Questions for a nanobody on the helices of ATP synthase subunit E

What should a binder do with a single arginine that sits among greasy residues near the end of its target? Here the target is subunit E of an A-type ATP synthase from Methanococcales, part of the stalk that joins the two halves of that enzyme. The binder is a nanobody, numbered straight along its chain.

Target sequence: MGVDKIKSKILDDAKAEANKIISEAEAEKAKILEKAKEEAEKRKAEILKKGEKEAEMTKSRIISEAKLEAKKKLLEAKEEIIEMAINKLKEELVKLPEQPEYKDKLIKLIKDGAISLGGGELIVRLNKRDMELIDDSTLWNLEKEVENATKKVTVLKKGEPVDIAGGCIIETADGLKSLDNSLEAIFNRNLNVIRARITEKLF
Starting nanobody: QVQLQESGGGLVQPGGSLRLSCAASGSISDIPMVGWYRQAPGKQREPVAISILGLISLYAEPVKGRFTISRDNAQNKVYLQMNSLKPEDTAVYYCWLAGPPPGSDSWGQGTQVTVSS

Structure prediction before any mutation:
Amino acid sequence: MGVDKIKSKILDDAKAEANKIISEAEAEKAKILEKAKEEAEKRKAEILKKGEKEAEMTKSRIISEAKLEAKKKLLEAKEEIIEMAINKLKEELVKLPEQPEYKDKLIKLIKDGAISLGGGELIVRLNKRDMELIDDSTLWNLEKEVENATKKVTVLKKGEPVDIAGGCIIETADGLKSLDNSLEAIFNRNLNVIRARITEKLF
Amino acid sequence: QVQLQESGGGLVQPGGSLRLSCAASGSISDIPMVGWYRQAPGKQREPVAISILGLISLYAEPVKGRFTISRDNAQNKVYLQMNSLKPEDTAVYYCWLAGPPPGSDSWGQGTQVTVSS
């Protein structure tokens, strides 16, 4: 009983010490794992936050690039429509000599040009077709209208034919002044104003 | 600034004719685009006829073949001959000159045209 009692106490004390060592090791293990878990979650949050920021920057760039491209396409479409309208006006202008009212418009162009040059002795140049359209009696009537408007004796003479789609070129007899009232020249002189008004009306 | 004065409006029966006149206070010779607009009750002002360079005449589809725009640069006048008038043509008609820069257009006060039995 005495030796067995001492031996039992030694074994019980050794078990208690062993259990204490194991318990302290398990507590330290749990502490190390909890700290590692907190650090892992912190790094995960940092990586996700950085990724979300980079994704947002990329999204913003893609949207901005798409908006710019859409604006460019819209501007290109607007310019195409404007050019189509200008070309349609050019086509109408080229067709003007085929219209029944053309002779009266040509007479007005000659008259306005002669008045602009101040009357006097003037040379009127037309294309070959219009040379036959504007006869000498028509020119005689124009001389009187220009004389009345300018208060200057006016003589209108046909010059050599000119290669124009329509309208006229008017020159002073001394050759010092000329006015290009061809259809092409009139359109070209006013192209910027015409373009601006088309742009304003369409958009 | 060029000032504009319309005349020639009034009451007319369907199928009748009117000639509108617009007198400008200054030269219109250098004005590339002149025209007529109209505004019917409850509607926006719309183009009716536009003369470009005195050479090209553009018309709203409802008035093609019935209306004729003309200009007299020597007298500084713009005309609108309106034939075969319909009740749908009832509106205030405005004379218009395009100013050289955009937004500097000149407008008349308007003349009433009424087409009614």

That arginine is the target's Arg197. In the starting design, binder Asp105 forms a salt bridge with it, the backbones of Gly99 and Pro101 hydrogen-bond to it, and Met33 and Ala98 pack against it. Asp105 also lies close to the target's Glu200, a like charge. The second binding loop, CDR2, covers a greasier patch: Leu53, Leu55 and Ile56 meet leucines, isoleucines and a phenylalanine on the target's helices. Every effect described here comes from a structure prediction model's own judgement of the interface; shapes and outcomes alike are computed, not measured. Each step is compared with the running best, which at first is the starting design.

Q: Step 1 pairs p.Gly54Gln in CDR2 with p.Pro101Ser in CDR3. Does the pair tend to improve or spoil predicted binding to the target?

A: It is predicted to do neither, so the running best stays as it is. Before and after, the backbone at 54 hydrogen-bonds to target Lys105 and the backbone at 101 to Arg197. Since both bonds come from the backbone, exchanging the side chains probably matters little here.

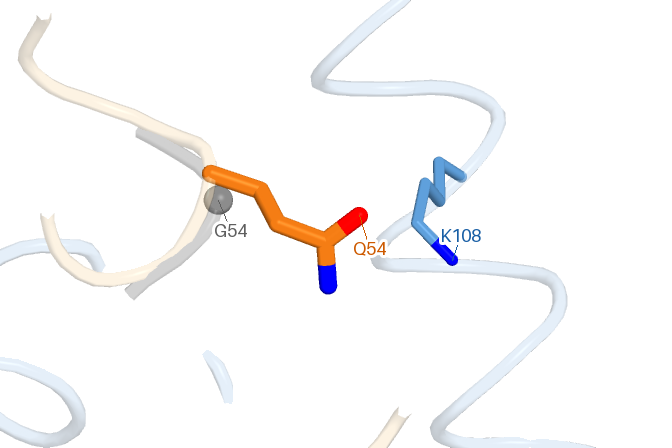
Binder edit p.Gly54Gln beside target Lys108, with the old side chain gray, the new one orange and the target blue. Dashes in these pictures mark polar contacts in a single prediction; some don't hold up in repeat predictions, and the text doesn't count them.

Q: Step 2 makes p.Ile52Tyr and p.Leu58Ile, both in CDR2. Is it correct to say that this variant outperforms the running best?

A: Incorrect; it is predicted to underperform by a wide margin, and neither edit is kept. Ile52 had packed on target Leu89 and Ile194, while Leu58 only grazed Leu89. The model cannot place the new side chains with confidence, so the contacts do not explain the loss or say which edit causes it.

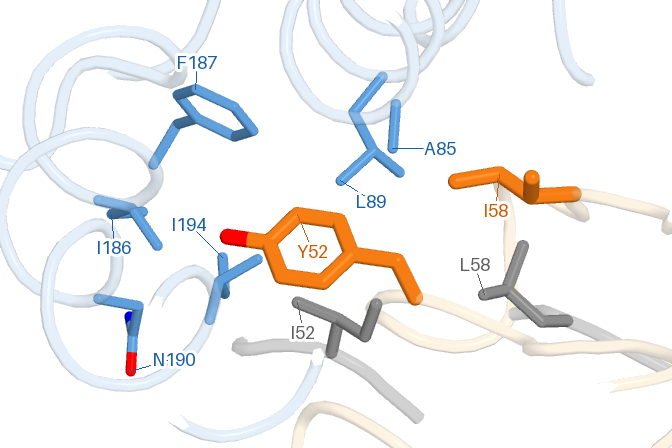
Binder edits p.Ile52Tyr and p.Leu58Ile near target Ala85, Leu89, Ile186, Phe187, Asn190 and Ile194.

Q: Step 3 turns to CDR3 with p.Ala98Gln and p.Pro100Tyr. Would one expect the predicted binding to be weaker than that of the running best?

A: Yes, weaker binding is predicted, and the edits are dropped. Ala98 had packed on target Arg197, and Pro100 had lightly touched Val193 and Arg197. Both replacements are much larger, so crowding around the arginine is a plausible reason, though the new arrangement is too uncertain to show it.

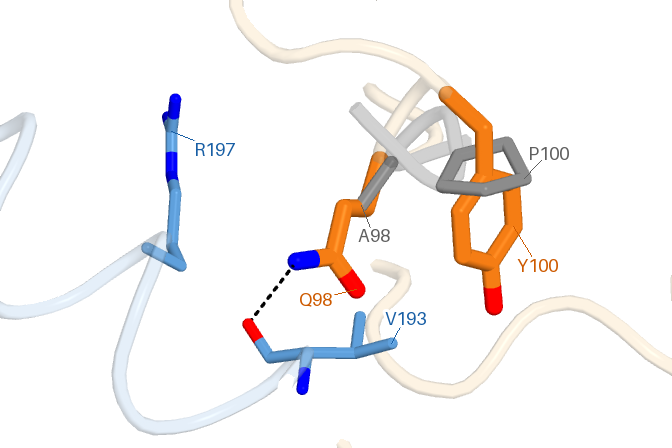
Binder edits p.Ala98Gln and p.Pro100Tyr near target Val193 and Arg197.

Q: Step 4 tries p.Leu55Val and p.Ile56His, neighbours in CDR2. Is the binder likely to become stickier toward the target?

A: No, it is predicted to be far less sticky, and the running best is unchanged. Leu55 had packed on target Leu93, Leu96, Leu109, Leu183 and Ile186, with its backbone bonded to Lys105; Ile56 had packed on Leu89, Glu92 and Leu93. Valine is shorter and histidine more polar, so both probably fill this greasy surface less well. The pose itself is unresolved.

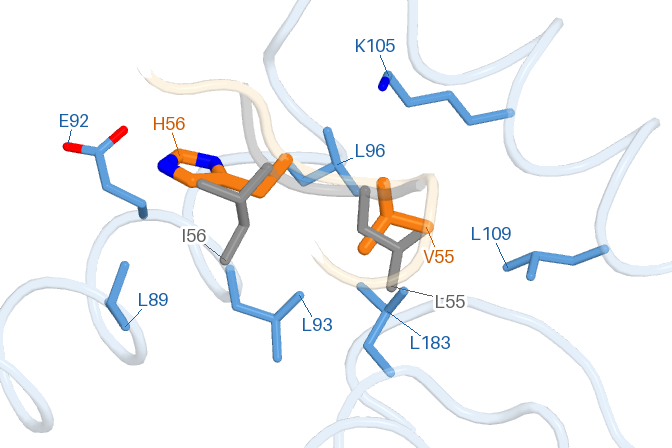
Binder edits p.Leu55Val and p.Ile56His, laid onto the earlier design's pose, near target Leu89, Glu92, Leu93, Leu96, Lys105, Leu109 and Leu183.

Q: Step 5 combines p.Ile56Tyr in CDR2 with p.Trp96Glu in CDR3. How does this alter the way the binder recognises the target?

A: Recognition is predicted to worsen, and neither edit is carried forward. Ile56 had packed on target Leu89, Glu92 and Leu93, whereas Trp96 had no lasting contact. Tyrosine is bulkier than isoleucine and carries a polar hydroxyl, which may suit the spot poorly, but the glutamate could share the blame. No dependable new contacts emerge.

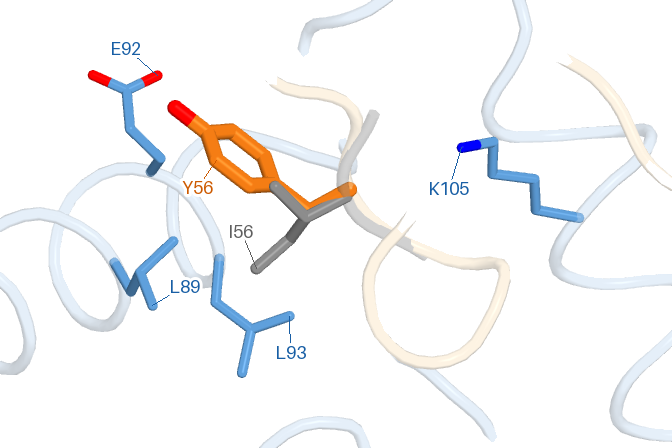
Binder edit p.Ile56Tyr near target Leu89, Glu92, Leu93 and Lys105.

Q: Step 6 makes p.Leu53Asn in CDR2 and p.Ser104Arg in CDR3. Does the pair tend to improve or spoil predicted binding to the target?

A: It is predicted to spoil it badly, so the running best stands. Leu53 had packed on target Ile186, Phe187, Asn190 and Ile194, and Ser104 had just brushed Arg197. A polar asparagine among mostly greasy neighbours is a likely cost, and a second arginine near Arg197 may add repulsion. The two effects cannot be separated, and the modelled pose is unclear.

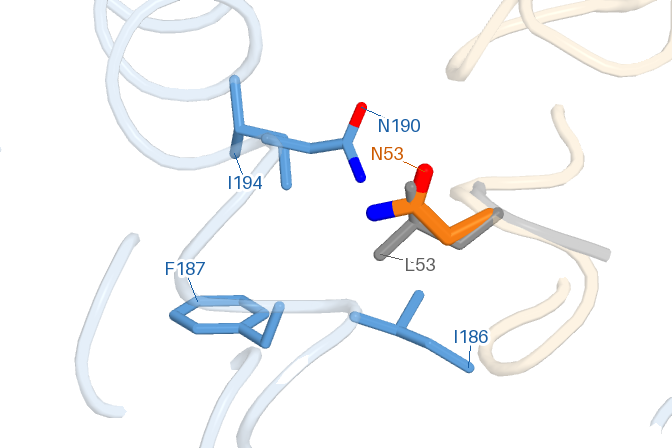
Binder edit p.Leu53Asn, laid onto the earlier design's pose, near target Ile186, Phe187, Asn190 and Ile194.

Q: Step 7 introduces p.Ile56Pro in CDR2 and p.Gly99Ser in CDR3. Is it correct to say that this variant outperforms the running best?

A: Incorrect; it is predicted to fall far behind, and both edits are left out. Ile56 had packed on target Leu89, Glu92 and Leu93, and the backbone of Gly99 had bonded to Arg197. Proline is rigid and has less greasy surface than isoleucine, which may hurt, but serine at 99 changes too, and the model offers no trustworthy placement for either.

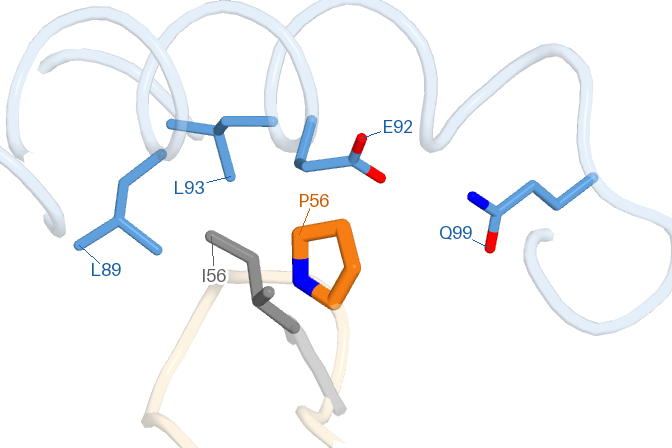
Binder edit p.Ile56Pro, laid onto the earlier design's pose, near target Leu89, Glu92, Leu93 and Gln99.

Q: Step 8 changes two adjacent CDR3 prolines, p.Pro101Ser and p.Pro102Asp. Would one expect the predicted binding to be weaker than that of the running best?

A: No, much better binding is predicted, and both edits are carried forward into a new running best. Ser101 keeps the backbone bond to target Arg197 and now packs on Asn192 and Val193. Pro102 had grazed Ala196, Arg197 and Glu200; Asp102 makes no lasting contact. Elsewhere, Trp96 now packs on Arg197, and Asp105 no longer crowds the like-charged Glu200, which may ease repulsion. Ser101 also appeared in step 1, beside Gln54, without a gain, so it may not be enough alone.

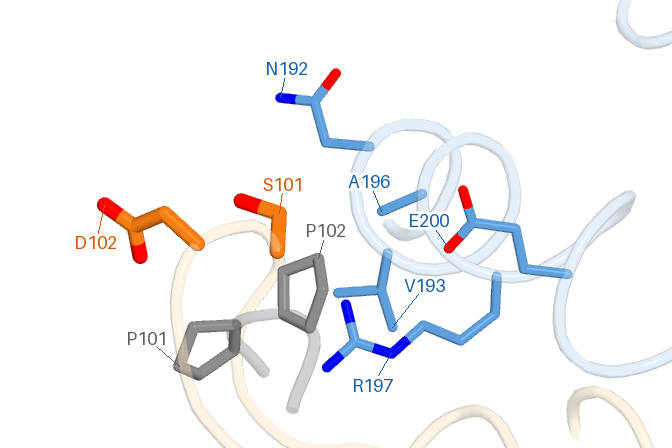
Binder edits p.Pro101Ser and p.Pro102Asp near target Asn192, Val193, Ala196, Arg197 and Glu200.

Q: Step 9 brings p.Ile52Tyr and p.Gly54Gln together in CDR2. Is the binder likely to become stickier toward the target?

A: Yes, it is predicted to be stickier, and both edits join the running best. Tyr52 packs on target Leu89 but gives up Ile194. Gly54 had only grazed Lys105 in the previous best; Gln54 has a backbone bond to Lys105 and a hydrogen bond to Lys108. A polar side chain plausibly suits this lysine-rich edge. Framework Pro47 also gains Thr199 and Lys201. Tyr52 did badly beside Ile58 in step 2, so its own share remains open.

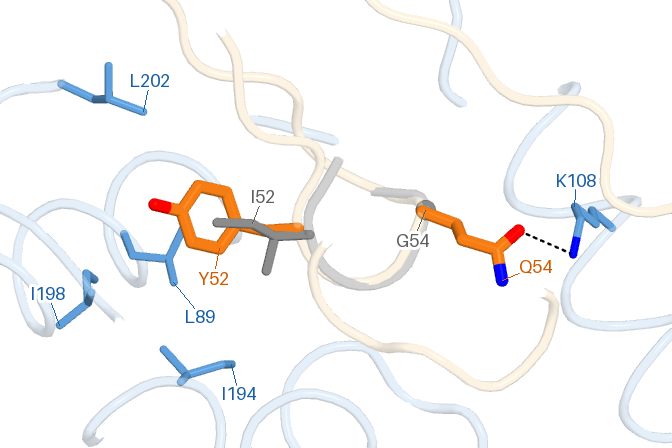
Binder edits p.Ile52Tyr and p.Gly54Gln near target Leu89, Lys108, Ile194, Ile198 and Leu202.

Q: Step 10 makes p.Leu55Ile in CDR2 and p.Gly99Glu in CDR3. How does this alter the way the binder recognises the target?

A: Recognition is predicted to worsen greatly, and the running best keeps Leu55 and Gly99. Ile55 still packs on target Leu96 and Ile186 and gains Leu109, but loses Leu93 and Lys105. The backbone at 99 still bonds to Arg197. Pro47 loses Thr199 and Lys201. Isoleucine's different branching may fit the groove less well, though the new glutamate is not cleared.

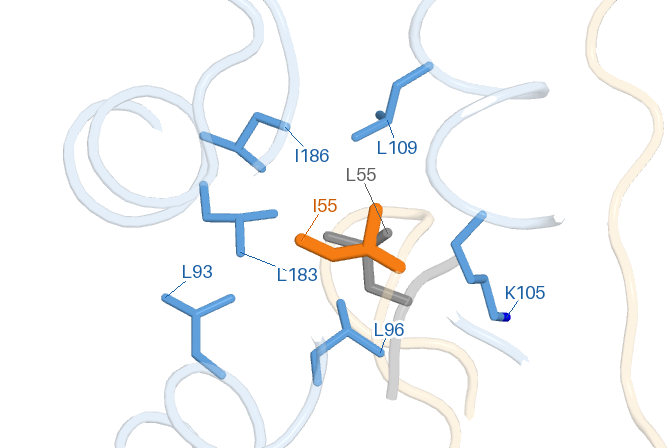
Binder edit p.Leu55Ile near target Leu93, Leu96, Lys105, Leu109, Leu183 and Ile186.

Q: Step 11 places threonine twice, p.Ile56Thr in CDR2 and p.Gly103Thr in CDR3. Does the pair tend to improve or spoil predicted binding to the target?

A: It is predicted to spoil it severely, and neither threonine is kept. Thr56 holds only target Glu92, losing Leu89 and Leu93, as might be expected of a smaller, more polar side chain. Gly103 had a backbone bond to Arg197, and Thr103 has no lasting contact. Pro32 also lets go of Asn190 and Val193. Either edit could be responsible.

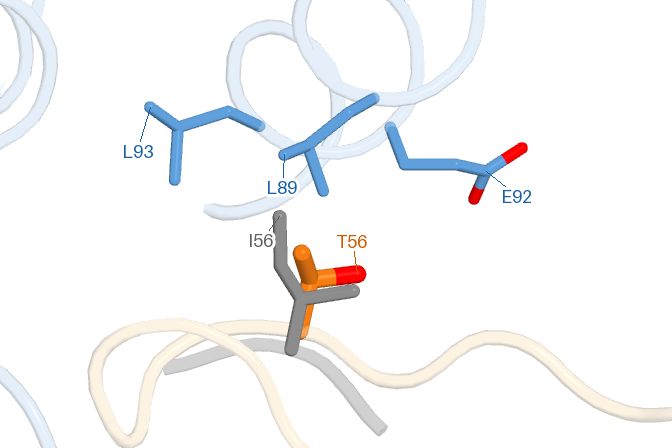
Binder edit p.Ile56Thr near target Leu89, Glu92 and Leu93.

Q: Step 12 makes one exchange in each of two loops, p.Leu53Met in CDR2 and p.Asp105Glu in CDR3. Is it correct to say that this variant outperforms the running best?

A: Incorrect; it is predicted to underperform by far, and the running best holds. Leu53 had packed on target Ile186, Phe187, Asn190 and Ile194, and Asp105 had its salt bridge with Arg197. Methionine is still greasy and glutamate still negative, so the basic chemistry does not explain so large a loss, and no reliable pose helps.

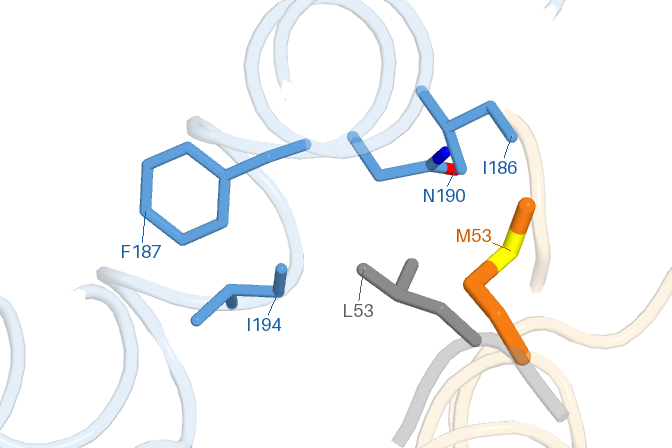
Binder edit p.Leu53Met, laid onto the earlier design's pose, near target Ile186, Phe187, Asn190 and Ile194.

Q: Step 13 puts opposite charges into CDR3, p.Ala98Glu and p.Ser101Arg. Would one expect the predicted binding to be weaker than that of the running best?

A: Yes, far weaker binding is predicted, and both edits are rejected. Ala98 had lightly touched target Val193 and Arg197; Ser101 had packed on Asn192 and Val193, with its backbone bonded to Arg197. A large, positive arginine at 101 probably sits poorly near another arginine, but Glu98 may contribute, and the new contacts cannot be read.

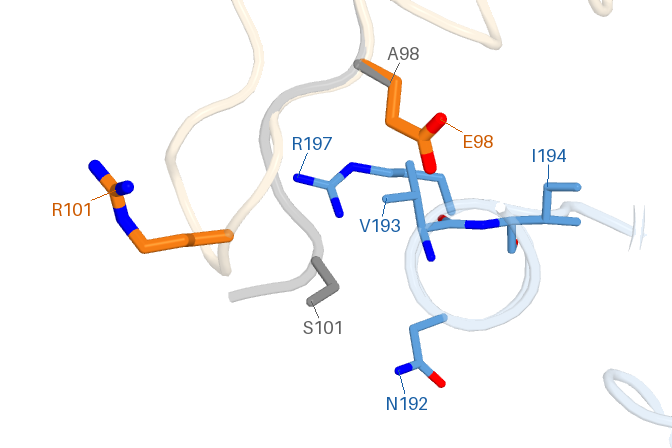
Binder edits p.Ser101Arg and p.Ala98Glu, laid onto the earlier design's pose, near target Asn192, Val193, Ile194 and Arg197.

Q: Step 14 makes p.Ile50Val and p.Tyr52Leu in CDR2. Is the binder likely to become stickier toward the target?

A: No, it is predicted to be less sticky, and Ile50 and Tyr52 remain. Val50 still packs on target Leu202, and Leu52 holds Leu89 and adds Ile194. Tyr37 even gains a side-chain hydrogen bond to the backbone of Lys201. Against that, Pro47 loses Thr199 and Leu202, and Ile56 loses Leu89. This mixed exchange does not clearly explain the result.

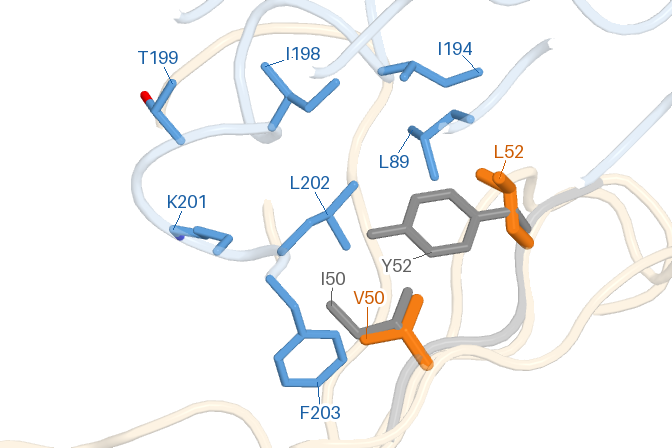
Binder edits p.Tyr52Leu and p.Ile50Val near target Leu89, Ile194, Ile198, Thr199, Lys201, Leu202 and Phe203.

Q: Step 15 makes p.Pro32Leu in CDR1 and p.Ile56Leu in CDR2. How does this alter the way the binder recognises the target?

A: Recognition is predicted to worsen, and the running best is unchanged. Leu32 still packs on target Asn190 and Val193. Leu56 keeps Glu92 and Leu93 but loses Leu89, perhaps because its greasy bulk is shaped differently. Asp102 gains a salt bridge with Arg197, yet Pro47 loses Thr199 and Lys201. The two edits cannot be judged apart.

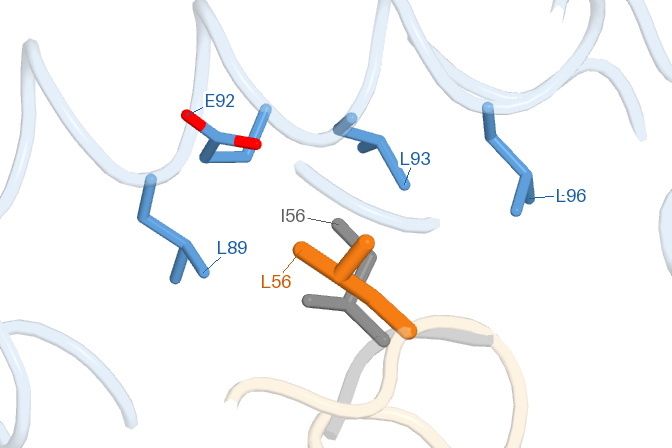
Binder edit p.Ile56Leu near target Leu89, Glu92, Leu93 and Leu96.

Q: Step 16 combines p.Tyr52Trp in CDR2 with p.Ser101Leu in CDR3. Does the pair tend to improve or spoil predicted binding to the target?

A: It is predicted to spoil it heavily, so Tyr52 and Ser101 stay. Tyr52 had packed on target Leu89; Ser101 had packed on Asn192 and Val193 and bonded through its backbone to Arg197. Leucine is bulkier and cannot offer serine's polarity near Asn192, a possible cost, but the larger tryptophan is equally suspect. The model finds no firm arrangement.

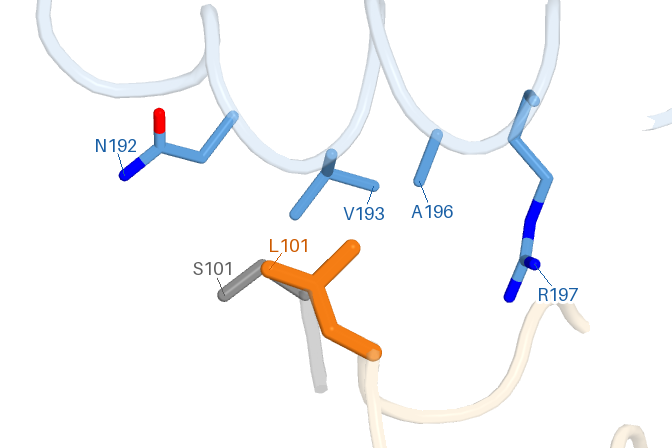
Binder edit p.Ser101Leu near target Asn192, Val193, Ala196 and Arg197.

Q: Step 17 makes p.Leu55Phe in CDR2 and p.Ala98Gln in CDR3. Is it correct to say that this variant outperforms the running best?

A: Incorrect; it is predicted to do far worse, and neither edit is adopted. Leu55 had packed on target Leu93, Leu96, Lys105 and Ile186, and Ala98 had grazed Val193 and Arg197. Phenylalanine's ring may be too bulky between these helices, but Gln98 was also part of the losing pair in step 3. The pose is left undecided.

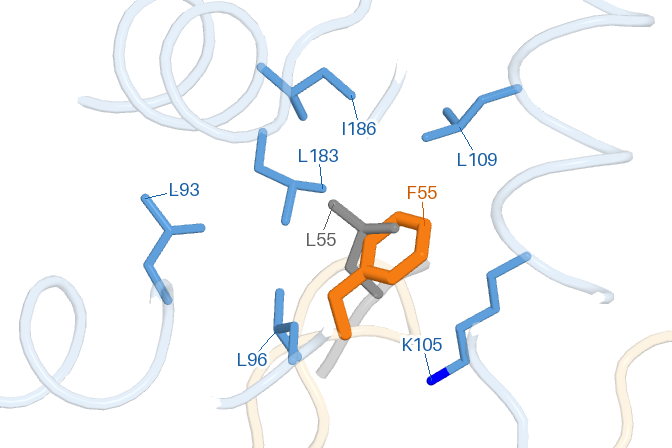
Binder edit p.Leu55Phe near target Leu93, Leu96, Lys105, Leu109, Leu183 and Ile186.

The overall best is therefore the design from step 9, the starting nanobody with Tyr52, Gln54, Ser101 and Asp102. It is predicted to bind far better than the start, with a confidently modelled interface.

Final nanobody: QVQLQESGGGLVQPGGSLRLSCAASGSISDIPMVGWYRQAPGKQREPVAISYLQLISLYAEPVKGRFTISRDNAQNKVYLQMNSLKPEDTAVYYCWLAGPSDGSDSWGQGTQVTVSS

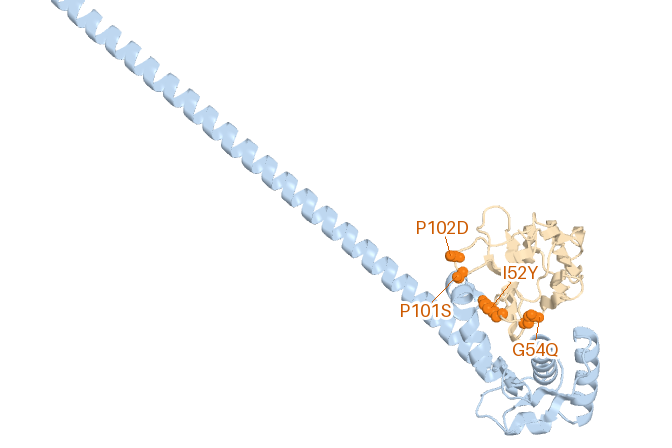
The whole final complex, with the target pale blue, the binder pale orange and the side chains that differ from the start shown as orange spheres.

What, then, does this target want from a binder? The predictions favor a greasy CDR2 against the helices: leucine at 53 and 55, and isoleucine at 56. Every replacement tried there loses, whether polar, bulkier or merely reshaped, though always with a second edit alongside. At 52 they favor tyrosine in the company of Gln54, whose polar side chain suits the lysines at 105 and 108; neither has been tested alone in the improved design.

Around Arg197, they favor keeping the salt bridge from Asp105 and the backbone bonds from the CDR3 loop, with small residues at 98, 99, 101 and 103. Ser101 with Asp102 brings the largest predicted gain, but the share of each is unsettled. Larger or charged side chains at 98 and 101 are best avoided, as are changes to the glycines at 99 and 103, with the caution that these losses too come from paired edits.